Substitutions in a minibinder against an Actinomycetes site-specific integrase-resolvase

Target, the integrase-resolvase (possibly one domain of it): MNLKEWAASQGVAYITARRQYAAGTLPVPTYRLGRLIMVGEPLAPARPDAGQVVVYARVSSAEQKSDLDRQVARVTTWATRQRLPVDRIVTEVGSALDGHRKKLLALLRDPAVSTIVG

Starting minibinder, 73 residues: SPEAELMRELRRFLRELERRIRELLRQLSGSEPRRAEVSFRVGDEIYEGTIIVVEDDGRPYVYFALRRRRAPQ

In silico complex, binder last:
């Protein structure tokens, strides 16, 4: 709800709630959505659907497919125990040296991706 | 360029992440897990995560979770 709706729900004049917001004395958490003052926790940090959760796994060569499958299974299980629903699985073949992790770097830059589990 | 600078900073973050993993692996003793938090600022973003290293059946396993959020000013 926005600050005006919250104030009405508490029986508080909107101008009073705005003064409390400006003074930093409002008794509830707030965040901005454009010009709006919203009441509640920001939706981003812990929301499962605020961004993608991606499992990332890497092996040194394509011949190690069974090792890659085992890594994906282990990391996915661990993510589930952390209550992180997995949206994508991304795998990469190549040395860990010298920035050959192009897919991992792309995930770090991808604005749709909020969490990478490896 | 700004894109090239970002990529250099992200690669530096990945090297630091790997350094921390290797450090935790060297500290691993018995079945006691080792844990570290990492936090790294790149422009207006913060990349942060948790690394956990455990030994199971004589073999080391590494887990990490990395999150990105906007840095305050």
């Amino acid at each position: 709800m926005n600050l005006k709706e919250w104030a009405a729900s508490q029986g508080v004049a909107y101008i009073t709630a705005r003064r409390q917001y400006a003074a930093g004395t409002l008794p509830v958490p707030t965040y901005r959505l454009g010009r709006l003052i919203m009441v509640g926790e920001p939706l981003a940090p812990a929301r499962p659907d605020a961004g993608q959760v991606v499992v990332y796994a890497r092996v040194s060569s394509a011949e190690q497919k069974s090792d890659l499958d085992r890594q994906v299974a282990r990391v996915t299980t661990w993510a589930t125990r952390q209550r992180l629903p997995v949206d994508r699985i991304v795998t990469e073949v190549g040395s860990a040296l010298d920035g050959h992790r192009k897919k991992l770097l792309a995930l770090l830059r991808d604005p749709a991706v909020s969490t990478i589990v490896g | 360029s700004p894109e090239a600078e970002l990529m250099r900073e992200l690669r530096r973050f990945l090297r630091e992440l790997e350094r921390r993993i290797r450090e935790l692996l060297r500290q691993l003793s018995g079945s006691e897990p080792r844990r570290a938090e990492v936090s790294f600022r790149v422009g207006d973003e913060i990349y942060e995560g948790t690394i956990i290293v455990v030994e199971d059946d004589g073999r080391p396993y590494v887990y990490f979770a990395l999150r990105r959020r906007r840095a305050p000013q």

The site combines a strand edge with a largely hydrophobic helical surface. The binder's third strand pairs with the backbone of target Ser114, Ile116 and Gly118, and places tyrosines against target Arg74 and Trp78. The binder's helix covers target Leu104, Leu105 and Leu108, with salt bridges to the flanking Arg101 and Arg109. All structures and outcomes here are computed, and none has been checked by experiment.

Mutant 1. E3K ranks about the same as the starting design. Glu3, in the binder's helix, forms a salt bridge with target Arg109, whereas Lys3 finds no lasting partner. That bridge apparently contributes little, as is common for exposed ion pairs. The start remains the running best.

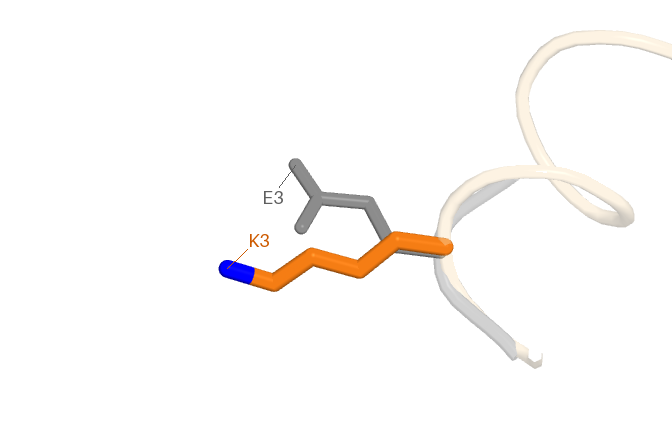
E3K, with no target residue near enough to draw; close-ups show old side chains in gray, new ones in orange and target residues in blue. Only one of the repeated predictions is pictured each time, with dashes for its possible hydrogen bonds; the discussion ignores those that don't recur across predictions.

Mutant 2. L10V+R68W ranks far worse and is dropped. In the binder's helix, Leu10 rests on target Leu108 and Arg109, while the shorter valine meets Leu105 instead. On the third strand, Arg68 hydrogen-bonds to the backbone of target Leu108, Asp110 and Val113. Tryptophan keeps the strand pairing and lies against target Val113 and Ser114, but loses those side-chain bonds. Either substitution could be responsible.

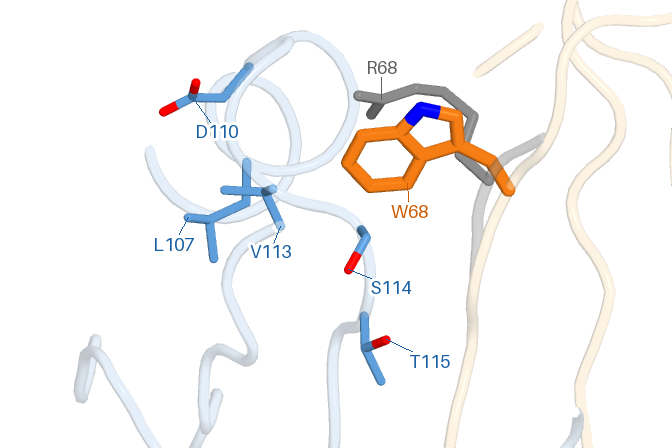
R68W with target Leu107, Asp110, Val113, Ser114 and Thr115.

Mutant 3. With E55R+F64W the modelled interface improves, and both are carried forward. Beyond its backbone bond to target Gly118, binder Phe64 touches only that glycine. The larger tryptophan keeps the bond and spreads over target Ile116 and Val117 too. Arg55, on the binder's second strand, merely grazes target Leu36, so the indole is the likelier cause, although it is not tested alone.

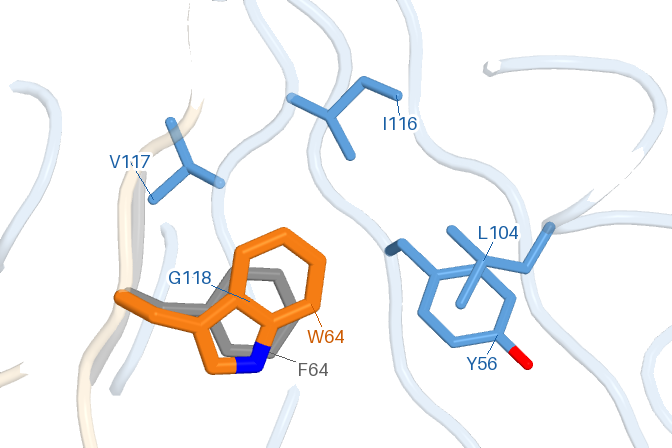
F64W with target Tyr56, Leu104, Ile116, Val117 and Gly118.

Mutant 4. R67A+R68E is expected to be a far weaker binder and is not kept. Binder position 67 makes only glancing contact before and after. Glu68 still pairs with target Ser114, but a carboxylate cannot replace arginine as a donor to the backbone of target Leu108, Asp110, Pro111 and Val113, and it may repel the carbonyls there. Binder Leu10 and Leu14 also lose hold of target Leu108. Position 68 is the main suspect.

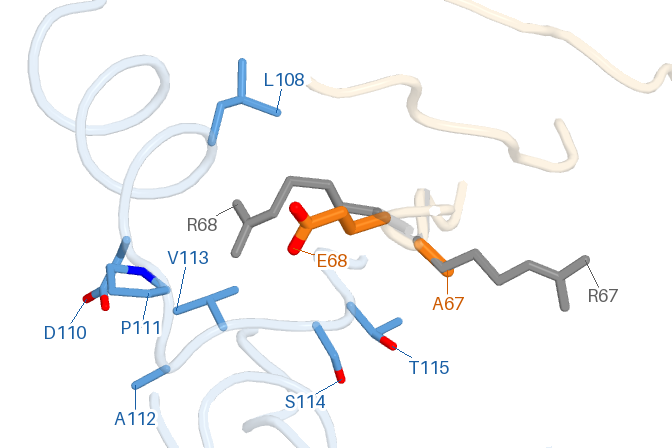
R67A+R68E with target Leu108 and the stretch from Asp110 to Thr115.

Mutant 5. L66I ranks better and becomes the running best. Both residues bond through the binder's third-strand backbone to target Ile116, but isoleucine also reaches target Leu108. The gain belongs to this substitution alone. It may come from the added packing or from the preference of beta-branched side chains for strands.

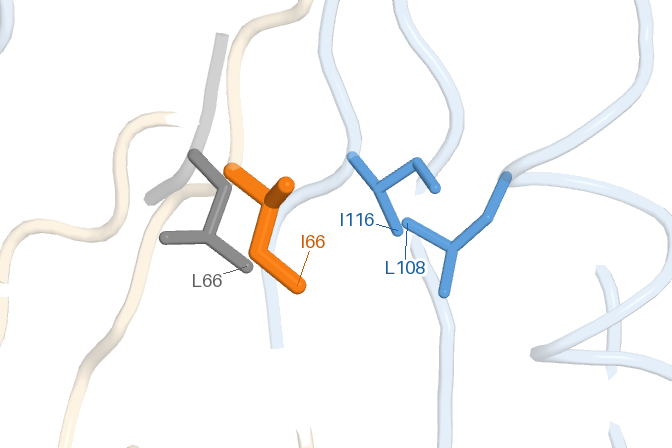
L66I with target Leu108 and Ile116.

Mutant 6. E45Y+Y47F leaves the ranking essentially unchanged, so the running best stands. Both sit on the binder's second strand, where position 45 has no stable target contact with either side chain. Phe47 stays against target Leu108 but lacks the hydroxyl that bonded to its backbone. That bond looks dispensable, though a new one from binder Tyr63 to target Arg74 may compensate.

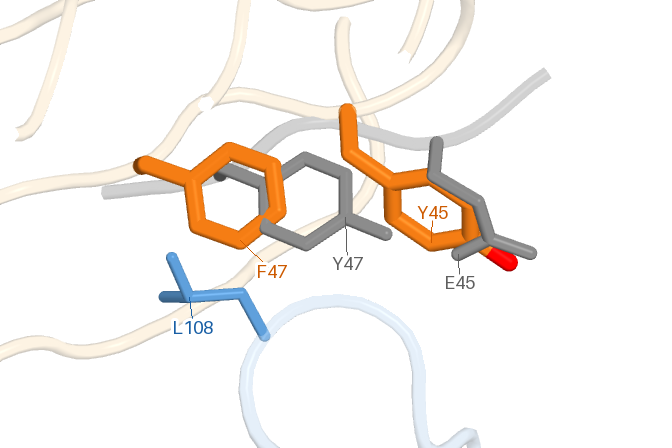
E45Y+Y47F with target Leu108.

Mutant 7. Y63T makes the modelled interface deteriorate and is discarded. Tyr63, on the binder's third strand, lies against target Leu33, Arg74 and Trp78. Threonine hydrogen-bonds to Arg74 but retains only the packing with Trp78. The ring's broad coverage seems worth more than the new polar contact.

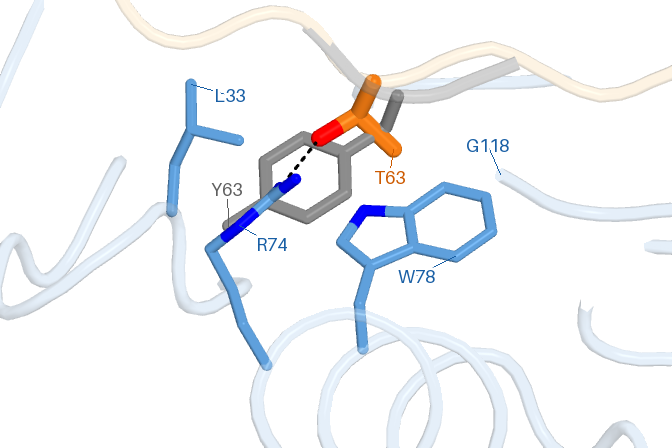
Y63T with target Leu33, Arg74, Trp78 and Gly118.

Mutant 8. S39R+E45Y ranks level with the running best and is not adopted. Neither position, on the binder's first and second strands, engages the target steadily before or after. Elsewhere, binder Ala65 gains contact with target Leu43 while binder Asp56 leaves target Leu36, with no evident net effect.

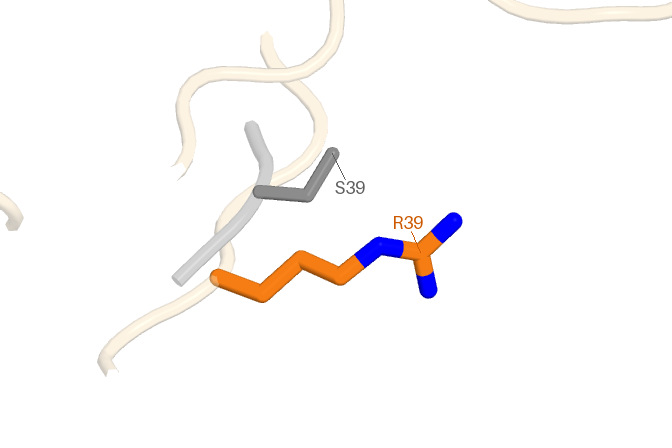
S39R, with no target residue close enough to show.

Mutant 9. R35Y+D56M is about as likely to bind, by the model, and the running best stays. Binder Arg35, on the first strand, touches target Leu43. Binder Asp56, on the second, touches target Leu36 and forms a salt bridge with target Arg35. Both replacements lose these contacts, and binder Asp57 loses its own bridge to that arginine. These interactions appear to matter little, though a new backbone hydrogen bond from binder Val62 to target Arg74 may offset their loss.

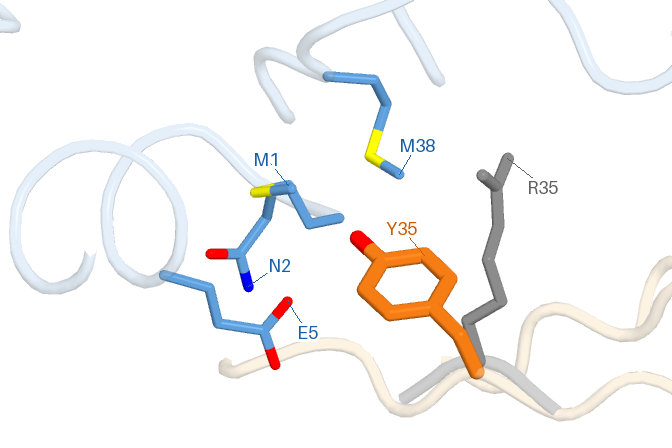
R35Y with target Met1, Asn2, Glu5 and Met38.

Mutant 10. Under Y63V+W64F+R67S the modelled interface deteriorates sharply, and none is retained. All lie on the binder's third strand. Val63 keeps target Trp78 but gives up Leu33 and Arg74, Phe64 keeps target Gly118 but gives up Tyr56, Ile116 and Val117, and Ser67 only brushes the target. Salt bridges to target Arg35 also disappear. Shrinking both aromatics is a plausible cause, in line with mutants 3 and 7, but the shares cannot be separated.

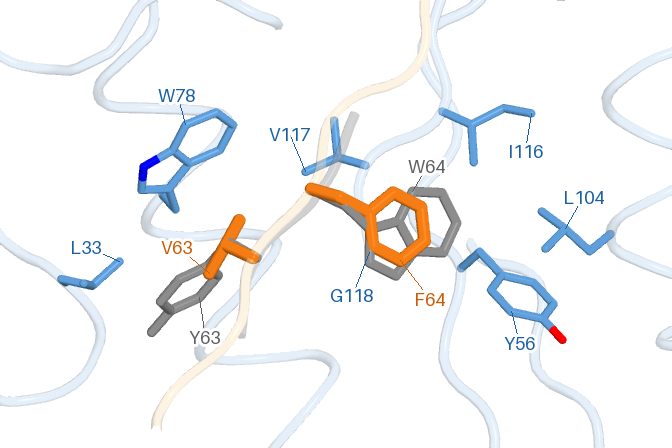
Y63V+W64F with target Leu33, Tyr56, Trp78, Leu104 and Ile116 to Gly118.

Mutant 11. Y61F+I66F+R67S ranks far worse and is set aside. On the binder's third strand, Phe61 still lies against target Arg74, and Ser67 exchanges contact with target Ala46 for packing against Pro45 and a hydrogen bond to Thr115. Phe66 keeps its backbone pairing but no longer meets target Leu108. A bulky ring may fit poorly there, but with contacts also gained elsewhere, the size of the drop is not well explained.

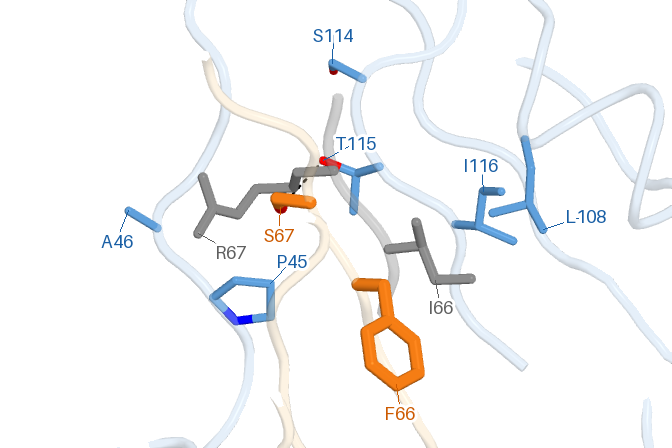
I66F+R67S with target Pro45, Ala46, Leu108 and Ser114 to Ile116.

Mutant 12. L14F+R68Y is much less likely to bind, by the model, and is rejected. Leu14 in the binder's helix spans target Leu104, Leu105 and Leu108, whereas phenylalanine reaches only Leu104, and other contacts along the helix fall away. Binder Tyr68 keeps the strand pairing but loses arginine's bonds to the target backbone. As in mutant 2, helix and strand both suffer, so neither substitution can be singled out.

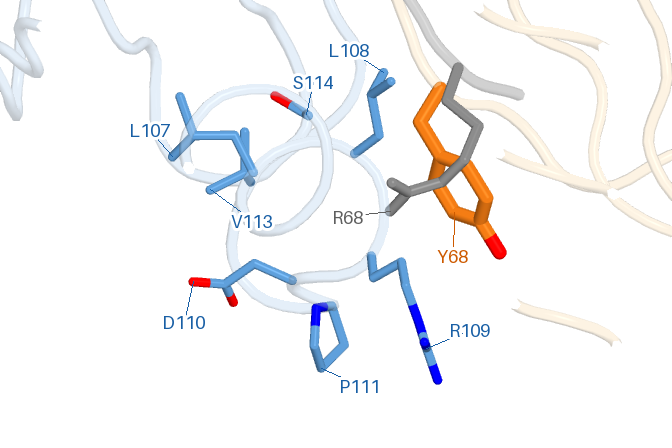
R68Y with target Leu107 to Pro111, Val113 and Ser114.

Mutant 13. R67L+R68I makes no appreciable difference to the ranking and is not carried forward. Binder Ile68 also loses arginine's hydrogen bonds, but it settles against target Leu108, while binder Leu67 covers target Pro45 and Ala46. Arginine is therefore replaceable at 68. Hydrophobic contact with Leu108, which tryptophan, glutamate and tyrosine do not make here, may compensate, perhaps helped by Leu67.

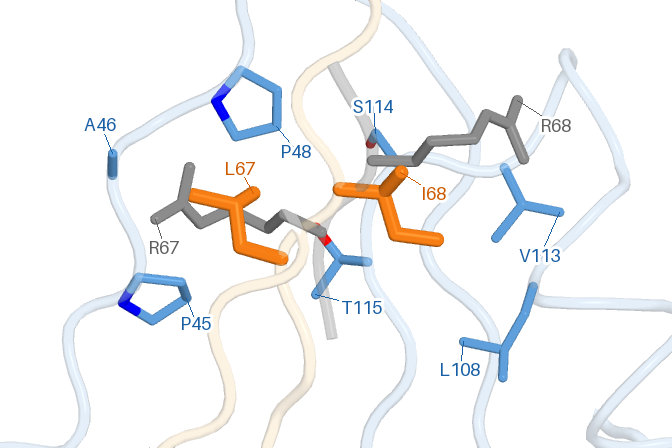
R67L+R68I with target Pro45, Ala46, Pro48, Leu108 and Val113 to Thr115.

Mutant 14. R35A+I66V ranks on a par with the running best, which stays in place. Binder Ala35 loses target Leu43 and binder Val66 loses target Leu108, although binder Phe13 now contacts that leucine. Since valine is tolerated without this packing, beta-branching may explain the gain in mutant 5 better than the contact itself.

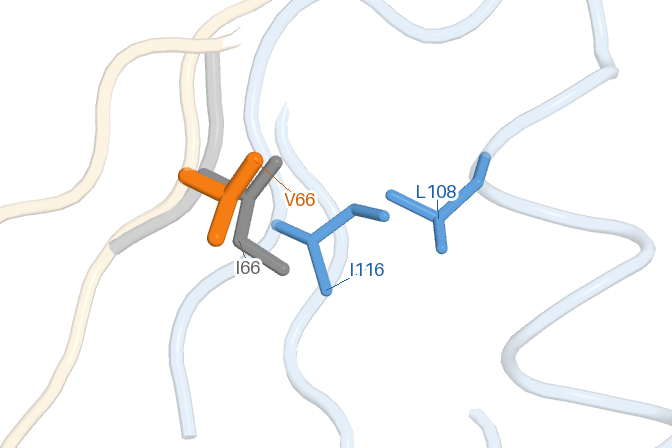
I66V with target Leu108 and Ile116.

Mutant 15. E45Y+D56E+Y61R is expected to be a stronger binder and becomes the running best. The binder shifts on the target. Its Tyr45, where glutamate had no steady partner, now lies against target Tyr31 and Leu33 and hydrogen-bonds to the backbone of Pro42. Binder Glu56 gives up the salt bridge to target Arg35, which turns to binder Pro2 and Glu5. Binder Arg61 stays against target Arg74 despite their like charges. E45Y makes no such contacts in mutants 6 and 8, so its role probably depends on the shifted pose, and the credit goes to the combination.

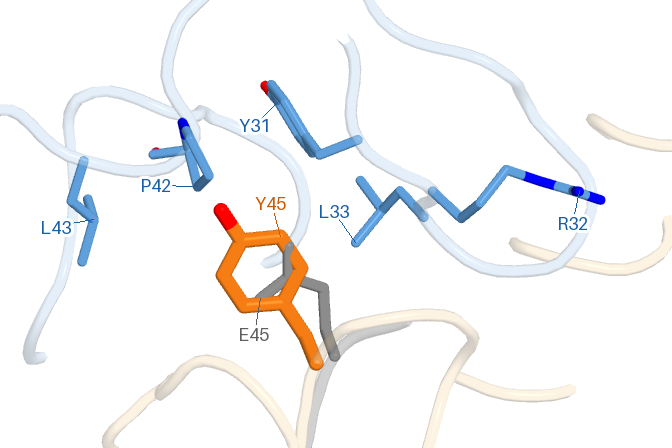
E45Y with target Tyr31, Arg32, Leu33, Pro42 and Leu43.

Mutant 16. With E5D+Y45F the modelled interface holds steady, and the running best is unchanged. Asp5 in the binder's helix preserves the salt bridge to target Arg35. Binder Phe45 still covers target Tyr31 and Leu33, and touches Pro42 without the hydrogen bond. The ring seems to matter more than its hydroxyl.

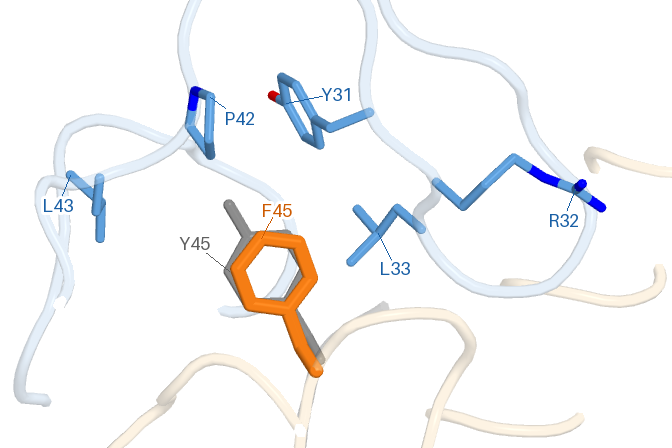
Y45F with target Tyr31, Arg32, Leu33, Pro42 and Leu43.

The best design overall is mutant 15, carrying E45Y+E55R+D56E+Y61R+F64W+L66I. It ranks far better than the start, and its interface is predicted with confidence.

Final sequence: SPEAELMRELRRFLRELERRIRELLRQLSGSEPRRAEVSFRVGDYIYEGTIIVVREDGRPRVYWAIRRRRAPQ

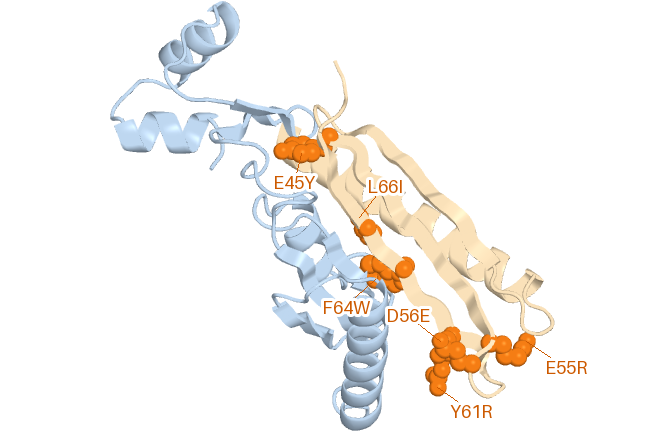
The final complex, with the target in pale blue, the binder in pale orange and side chains that differ from the start as orange spheres.

The predictions favor a binder that pairs a strand with target Ser114 to Gly118 and surrounds that pairing with hydrophobic packing. On that binder strand they prefer tyrosine at 63, tryptophan at 64 and a beta-branched residue at 66. Position 68 suits arginine bonding to the target backbone, or isoleucine against target Leu108 when paired with binder Leu67. Binder Leu10 and Leu14 cover the target's helical leucines. Aromatic rings serve at binder position 47 and, in the shifted pose, at 45, apparently without needing hydroxyls.

The models argue against a small side chain at binder position 63. They also disfavor mutants containing Val10, Phe14, Phe66, Ser67, or tryptophan, tyrosine or glutamate at 68, though these appear only alongside other substitutions. The salt bridges from binder positions 3 and 56 look expendable, so the predictions put strand pairing and well-fitted packing first.